Client: Which surface of the target, a GNAT family acetyltransferase from Rhodocyclales, does this nanobody cover?

The target sequence is MSDLRLLLASTDAEHCFAQELTKQNMEQLSKRHWGEWRSDVLSAHYPAWINFLISEGSEPIGYVGVEQKGEALSLHNLQIQDKYRNHGIGEWALREIAHQFPSCKSIEGSVFKDNRAVSFFKRQGFDVIGEDEHCLTIQKRT

The starting nanobody is QVQLVESGGGLVQAGGSLRLSCAASGSILDIGLMGWYRQAPGKQRELVAAITYVGYTSYADSVKGRFTLSRDNAKNTVYLQMNSLKPEDTAVYYCNVKEGGSYWGQGTQVTVSS

Computed backbone of the complex, before any changes:
């Protein structure tokens, strides 16, 4: 995994990769908590975000979508293809995205309470700072 | 509430050069991504070039080697140097910034005559 890069998504194929990977990873969680998956809602918000592909060489293997909100970097998506999970890519991606936004003092996100990624984010130094019926609000100071 | 001021468009002969600039105001924070899109008549708006706060750039394949994007973080201003211009570069060029949302300039016309 030494050839990892963040690349700004720019082509229709790259945007499709990011959105389809998000659907693949999140659809069942969304259905469990909200009763549905809404591709149209993702498509409506996606253009306002800063969207990076995680690439190994020339191959896209993941996606990070963020939004700069004041001094916080909102992490809307951190999605890694299933076959590349548990290889340290998520940890690498969080470090690289923090580097891209040095004026932000925190990375913040919302994660479904029963998402397996909760334990990953806690290991990466995120704290739970809030909660609603379905989601935890998490924050890591940077 | 970010306001964008674009300048530098115009008419130029093929092979010539133009320099576009876009100054962002109304934000007290560093802008994470600034760049340029373009839209030719009858075509979809396409990314031309984008640059992150730390200077990471991305270019459309059609402009690599001819266009150079740079930014002055102290002025929140992005510059697009367009060299070796071709008639197919003719389009309205739009500044785009992303900071708490996505903001667009009004567009500046670039026309390259053969």
């Amino acid at each position: 995994m030494s050839d990892l890069r963040l690349l700004l998504a720019s082509t229709d194929a790259e945007h499709c990769f990011a959105q389809e990977l998000t659907k693949q990873n999140m659809e069942q969680l969304s259905k469990r908590h909200w009763g549905e998956w809404r591709s149209d809602v993702l498509s409506a918000h996606y253009p306002a975000w800063i969207n990076f592909l995680i690439s190994e060489g020339s191959e896209p293997i993941g996606y990070v979508g963020v939004e700069q909100k004041g001094e916080a970097l909102s992490l809307h998506n951190l999605q890694i293809q299933d076959k590349y999970r548990n290889h340290g890519i998520g940890e690498w991606a969080l470090r690289e995205i923090a580097h891209q936004f040095p004026s932000c003092k925190s990375i913040e996100g919302s994660v479904f309470k029963d998402n397996r990624a909760v334990s990953f984010f806690k290991r990466q130094g995120f704290d739970v700072i809030g909660e609603d019926e379905h989601c935890l609000t998490i924050q890591k100071r940077t | 509430q970010v306001q964008l001021v674009e300048s530098g468009g115009g008419l130029v002969q093929a092979g010539g050069s133009l320099r576009l600039s876009c100054a962002a105001s109304g934000s007290i924070l560093d802008i994470g991504l600034m760049g340029w899109y373009r839209q030719a008549p009858g075509k979809q708006r396409e990314l031309v070039a984008a640059i992150t706060y730390v200077g990471y750039t991305s270019y459309a394949d059609s402009v690599k080697g001819r266009f150079t994007l740079s930014r002055d973080n102290a002025k929140n201003t992005v510059y697009l140097q367009m060299n070796s211009l071709k008639p197919e570069d003719t389009a309205v060029y739009y500044c785009n910034v992303k900071e708490g949302g996505s903001y667009w300039g009004q567009g500046t016309q670039v026309t390259v005559s053969s």

Consultant: It covers strand residues Leu6, Leu8, Ile50 and Gln68, helical Pro47 and Gln100, and loop residues including Pro102 and Ser103. Numbering is sequential along each chain, without an antibody scheme. All structures and binding outcomes here are computed, not measured. Each candidate is compared with the parent, the best design so far.

Client: What happens with the binder's Asp30 to Ile and Lys98 to Tyr?

Consultant: Predicted affinity holds level, and the parent stays. In CDR3, Lys98 hydrogen-bonds to the target's Pro47 and Trp49 backbones, whereas tyrosine reaches Gln68 and Phe101. In CDR1, Ile30 trades target Gln68 and Ser103 for Pro102. The pose shifts and backbone bonds to Gln68 disappear, perhaps offsetting the new packing.

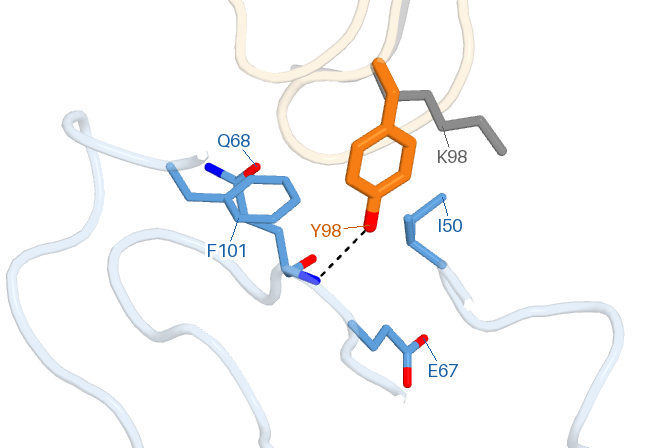
Lys98 to Tyr near target Ile50, Gln68 and Phe101, with the old binder laid onto the new pose, the old side chain gray, the new orange and the target blue. The close-ups each come from a single predicted structure, whose polar contacts are dashed; a bond that most other predictions lack is treated as absent in the text.

Client: What about Leu29 to Ile and Ile31 to Asn, both in CDR1?

Consultant: Predicted affinity falls sharply, and no reliable pose emerges. Leu29 has no lasting target contact in the parent, and Ile31 only grazes the target's Gln68, so lost contacts explain little. The loop's own shape may be disturbed.

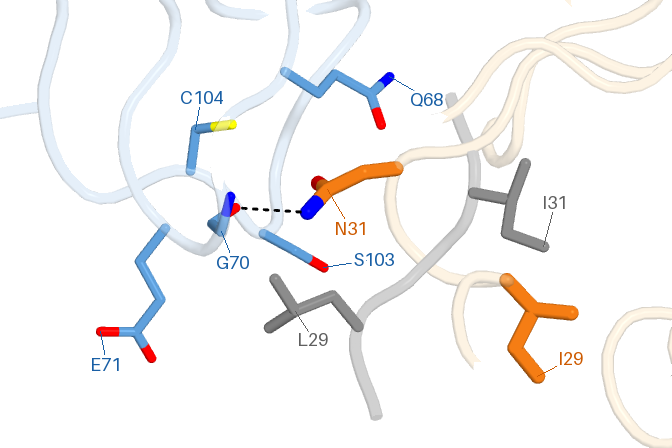
Leu29 to Ile and Ile31 to Asn near target Gln68, Gly70, Glu71 and Ser103.

Client: And Asp30 to Ser with Ile31 to Leu?

Consultant: This pair is predicted to impair binding. Ser30 hydrogen-bonds to the target's Gln68 and Ser103, the same partners aspartate contacts, while Leu31 loses isoleucine's faint touch on Gln68. These small differences do not clearly explain the decline.

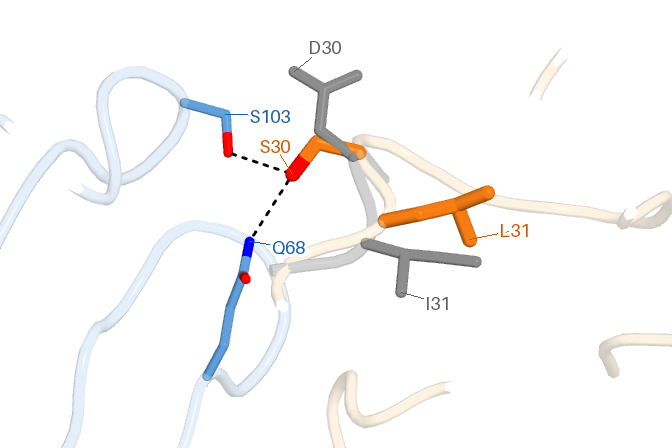
Asp30 to Ser and Ile31 to Leu beside target Gln68 and Ser103.

Client: How does Gly32 to Ala with Tyr56 to Phe fare?

Consultant: Predicted affinity decreases. Ala32 keeps the backbone bond to target Gln68 and adds contact with Phe101. In CDR2, Phe56 meets target Gln100 but lacks the hydroxyl that lets tyrosine bond to the Leu6 backbone. Crowding at position 32 or that lost bond could be responsible.

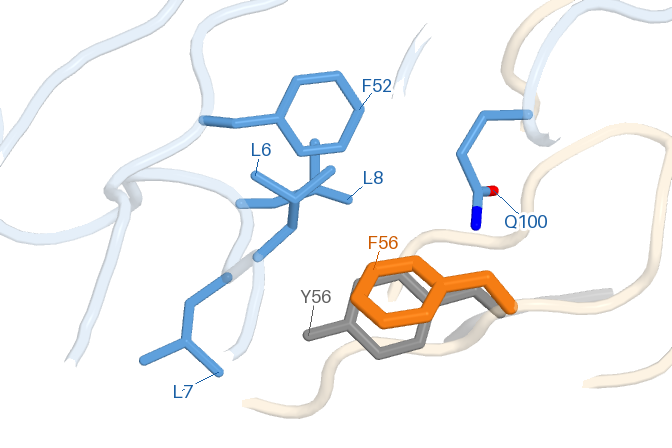
Tyr56 to Phe among target Leu6, Leu8, Phe52 and Gln100.

Client: What do Val54 to Gly and Ser58 to Ala do in CDR2?

Consultant: Predicted affinity rises substantially, and this candidate becomes the parent. Val54 rests against the target's Gln100 and Pro102, while glycine instead makes a backbone hydrogen bond to Gln100, possibly because it can approach more closely. Ala58 keeps serine's contact with target Leu8, and a methyl suits that hydrophobic neighbor. Binder Asp30 also gains a backbone bond to target Ser103. Neither change can take the credit alone.

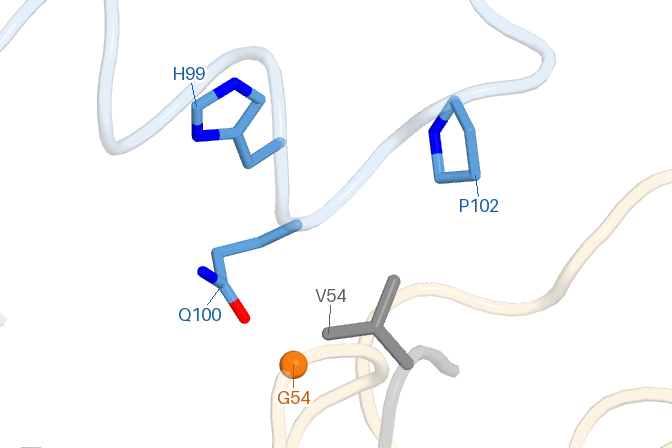
Val54 to Gly beside target His99, Gln100 and Pro102.

Client: With those carried forward, what about Thr52 to His and Tyr56 to Met?

Consultant: They are predicted to destabilize the complex severely. Binder Thr52 fits against the target's Leu8 and Phe52 while hydrogen-bonding to Gln100. Histidine still bonds to Gln100 but loses the hydrophobic contacts. Met56 lies along target Leu6, Leu7, Leu8 and Phe52, giving up the bond tyrosine makes to Glu96 in this parent. The histidine ring may be too bulky, though its effect is not isolated.

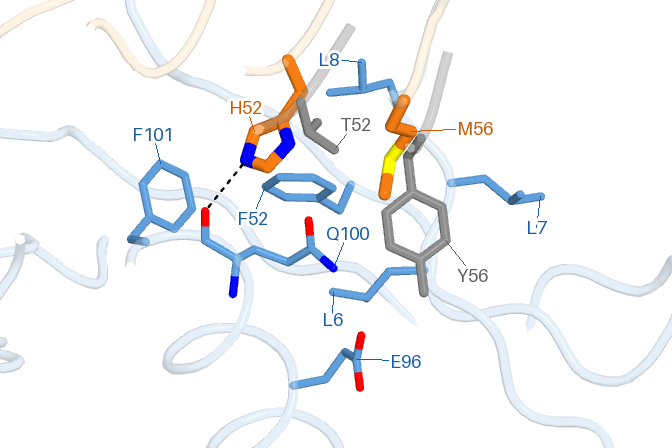
Thr52 to His and Tyr56 to Met near target Leu6, Leu8, Phe52, Glu96 and Gln100.

Client: And Tyr56 to Leu with Glu99 to Tyr?

Consultant: Predicted affinity increases, making this the parent. Leu56 gives up the bond to target Glu96 but retains Leu6 and Gln100 and adds Phe52, a plausible match between nonpolar groups. In CDR3, Tyr99 keeps glutamate's contact with target Gln68 without its bond to the Gly70 backbone. The gain belongs to the pair, and shows that a hydroxyl at position 56 is not essential in this setting.

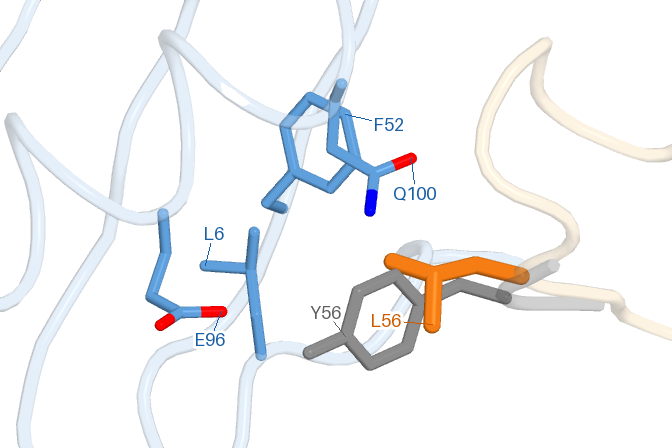
Tyr56 to Leu among target Leu6, Phe52, Glu96 and Gln100.

Client: On that parent, what comes of Leu29 to Ser and Gly100 to Ser?

Consultant: Predicted affinity is essentially unchanged, so neither is kept. Ser29 loses leucine's contact with target Glu71 and only brushes Gly70. Binder Ser100 preserves glycine's backbone pairing with target Gln68 and adds a bond to the Gly70 backbone, with no net benefit.

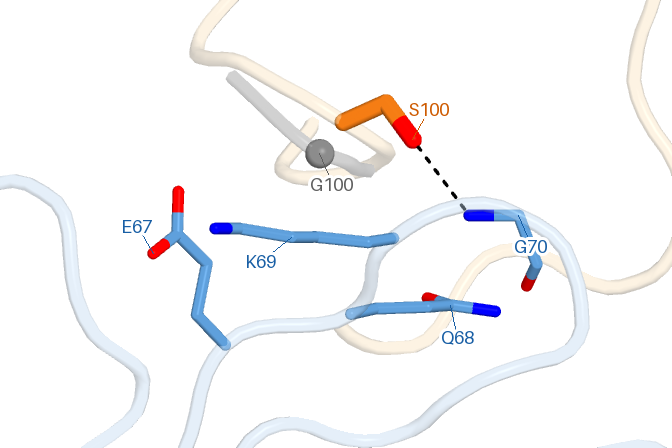
Gly100 to Ser beside target Gln68, Lys69 and Gly70.

Client: Suppose Leu29 to Ser comes with Ser102 to Gln?

Consultant: Again, predicted affinity hardly moves. Ser29 leaves the target's Glu71 and skims Ser103. In CDR3, the longer Gln102 reaches target Ala48, where serine has no stable contact. Both positions seem peripheral.

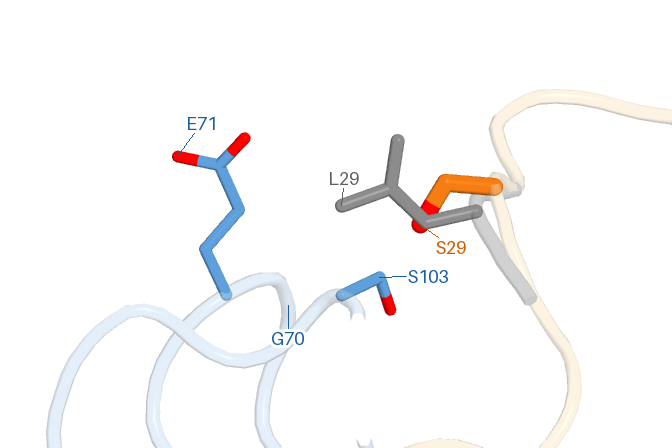
Leu29 to Ser near target Gly70, Glu71 and Ser103.

Client: What about Ile28 to Ser alongside Leu29 to Ser?

Consultant: The complex is predicted to be about as stable as the parent's. Binder position 28 stays clear of the target with either side chain. Ser29 replaces the contact with target Glu71 by a hydrogen bond to the Gly70 backbone. Its partner varies between candidates, suggesting a loosely held position.

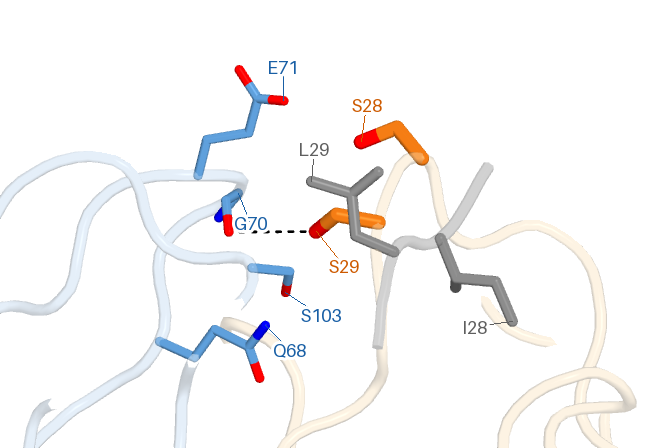
Ile28 to Ser and Leu29 to Ser near target Gln68, Gly70, Glu71 and Ser103.

Client: And Gly100 to Ser together with Ser102 to Gln?

Consultant: No real change in affinity is predicted. Binder Ser100 again keeps the pairing with target Gln68 and adds the Gly70 bond, while Gln102 gains only a light touch on target Pro47 and Ala48. Exposed hydrogen bonds often merely replace bonds to water, which may apply here.

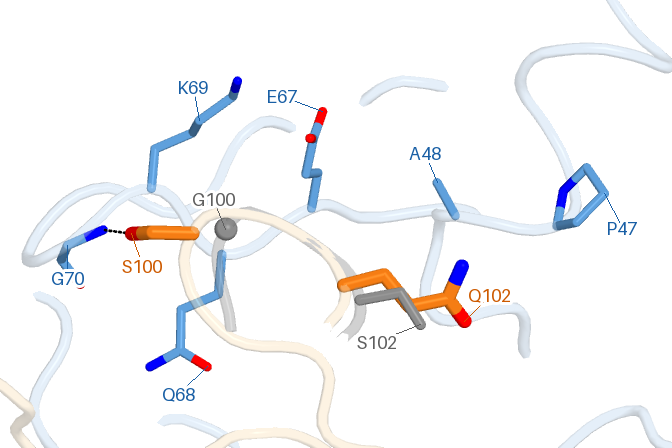
Gly100 to Ser and Ser102 to Gln near target Pro47, Ala48, Gln68 and Gly70.

Client: How do Ile31 to His and Ala50 to Val compare?

Consultant: Predicted affinity drops steeply. His31 grazes target Gln68 as isoleucine does, and Val50 in CDR2 remains at the fringe of target Leu8, like alanine. The contacts do not account for the loss, although replacing Ile31 is a recurring feature of weaker predictions.

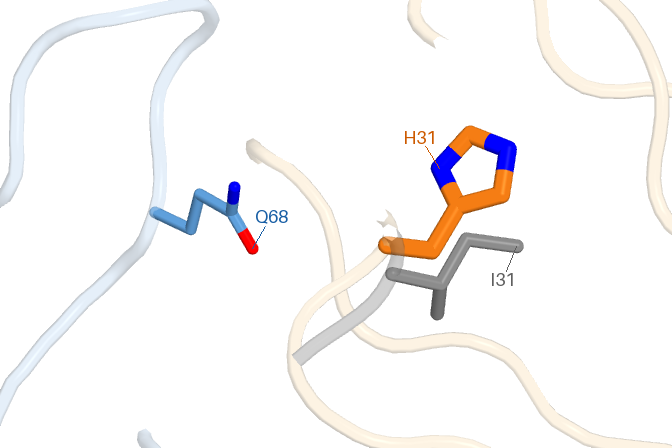
Ile31 to His beside target Gln68.

Client: What follows from Thr57 to Ile with Gly100 to Ser?

Consultant: Predicted affinity stays where it is. In CDR2, neither threonine nor isoleucine at position 57 engages the target consistently. Binder Ser100 repeats its bonds to target Gln68 and Gly70, and the parent remains.

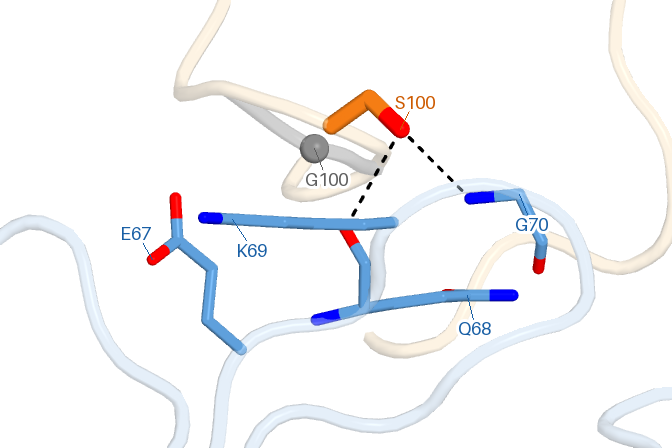
Gly100 to Ser near target Glu67, Gln68, Lys69 and Gly70.

Client: And Leu29 to Ala with Leu33 to Glu?

Consultant: The pair is predicted to leave binding much the same. Ala29 loses target Glu71 and just reaches Ser103. Glu33 lies against the target's Leu8 and Ile50, as leucine does. Perhaps its methylene groups supply that contact while the charge remains in water.

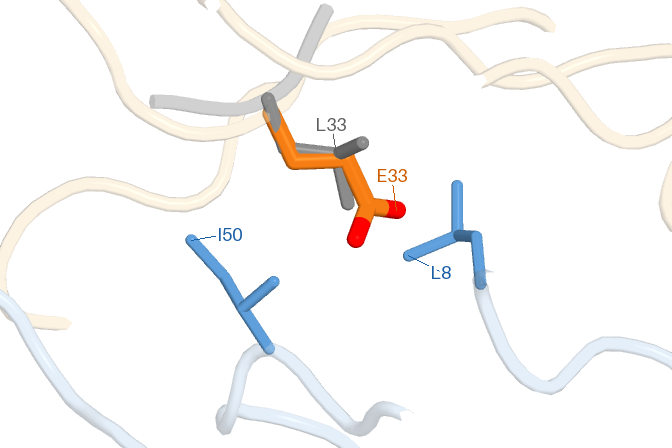
Leu33 to Glu against target Leu8 and Ile50.

Client: What about Ala50 to Thr and Gly100 to Glu?

Consultant: Predicted affinity matches the parent's closely. Thr50, like alanine, scarcely meets target Leu8. Binder Glu100 retains the backbone pairing with target Gln68, and adds contact with Lys69 and a bond to Gly70. Since threonine resembles valine in shape, its tolerance hints that His31 drives the earlier loss alongside Val50, without proving it.

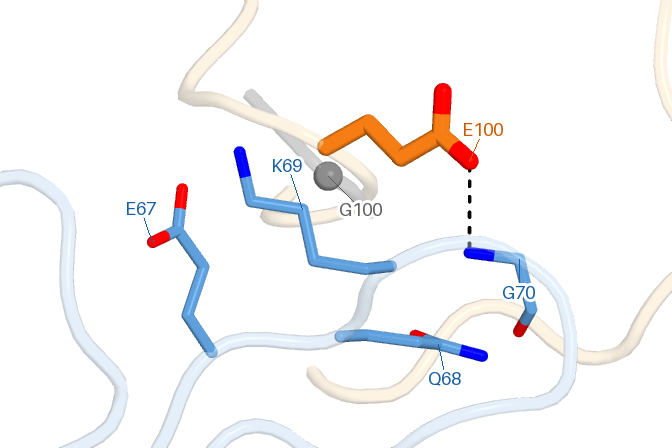
Gly100 to Glu beside target Gln68, Lys69 and Gly70.

Client: How does Ile31 to Gln with Ala58 to Thr turn out?

Consultant: It is predicted to impair binding greatly. Gln31 trades a faint contact with target Gln68 for a hydrogen bond to Ser103, but neighboring Asp30 loses its backbone bond to Gln68. Thr58 still meets target Leu8, with more bulk than alanine. A distorted CDR1, crowding at Leu8, or both could explain this.

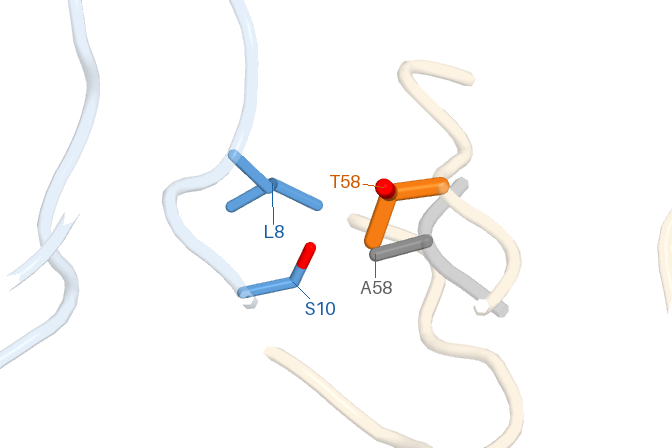
Ala58 to Thr near target Leu8 and Ser10.

Client: And Gly32 to Ile with Thr52 to Leu?

Consultant: Predicted affinity decreases markedly. Ile32 keeps the backbone bond to target Gln68 while adding bulk against Ile50 and Phe101. Binder Leu52 retains the target's Leu8 and Phe52 but cannot offer threonine's side-chain bond to Gln100. Every enlargement at either position accompanies a predicted loss, suggesting limited room.

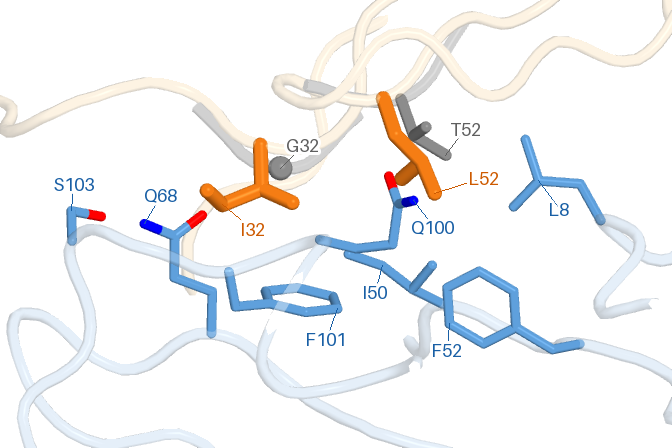
Gly32 to Ile and Thr52 to Leu among target Leu8, Ile50, Phe52, Gln68, Gln100 and Phe101.

Client: What happens with Leu29 to Ser and Gly100 to Asp?

Consultant: Predicted affinity neither rises nor falls appreciably. Ser29 leaves target Glu71 without finding a lasting partner. Binder Asp100 contacts target Lys69 but loses the backbone pairing with Gln68, so that pairing appears replaceable, possibly offset by the opposite charges.

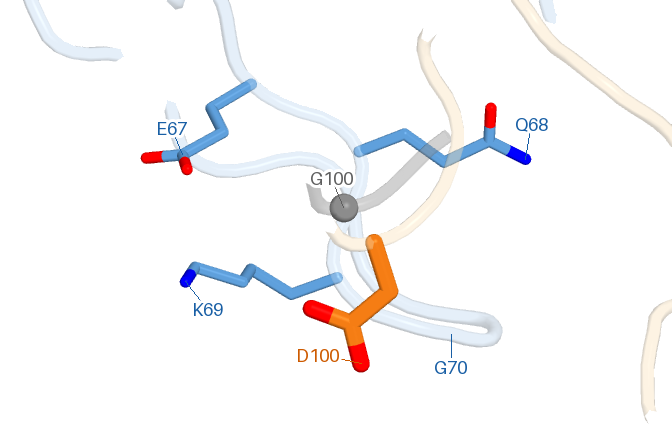
Gly100 to Asp beside target Gln68, Lys69 and Gly70.

Client: Which design is best overall?

Consultant: The one carrying Val54 to Gly, Tyr56 to Leu, Ser58 to Ala and Glu99 to Tyr. Its predicted affinity is far above the starting design's, and its interface is modelled with confidence.

Its sequence is QVQLVESGGGLVQAGGSLRLSCAASGSILDIGLMGWYRQAPGKQRELVAAITYGGLTAYADSVKGRFTLSRDNAKNTVYLQMNSLKPEDTAVYYCNVKYGGSYWGQGTQVTVSS

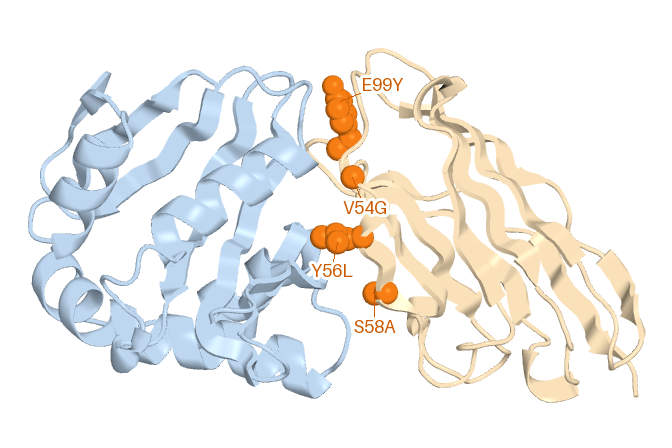
The whole final complex, with the target pale blue, the binder pale orange and side chains that differ from the start as orange spheres.

Client: What does this target want from a binder?

Consultant: The predictions favor a compact CDR2 against the target's Leu6, Leu8, Phe52 and Gln100. On the binder, that means Thr52 for both nonpolar contact and a hydrogen bond, Gly54 for a backbone bond, an aliphatic Leu56 and a small Ala58. Binder Asp30 and Gly32 hold target Gln68 through their backbones, with Tyr99 alongside, while Lys98 bonds to the target's Pro47 and Trp49 backbones and Leu33 covers Leu8 and Ile50.

They disfavor enlarging binder positions 32, 52 or 58, and replacing Ile31, which may support CDR1 despite its slight contact. Because changes come in pairs, these individual preferences remain inferences. Binder positions 28, 57, 100 and 102 tolerate the substitutions tried, as does 29 with serine or alanine, but added contacts at the rim bring no predicted gain.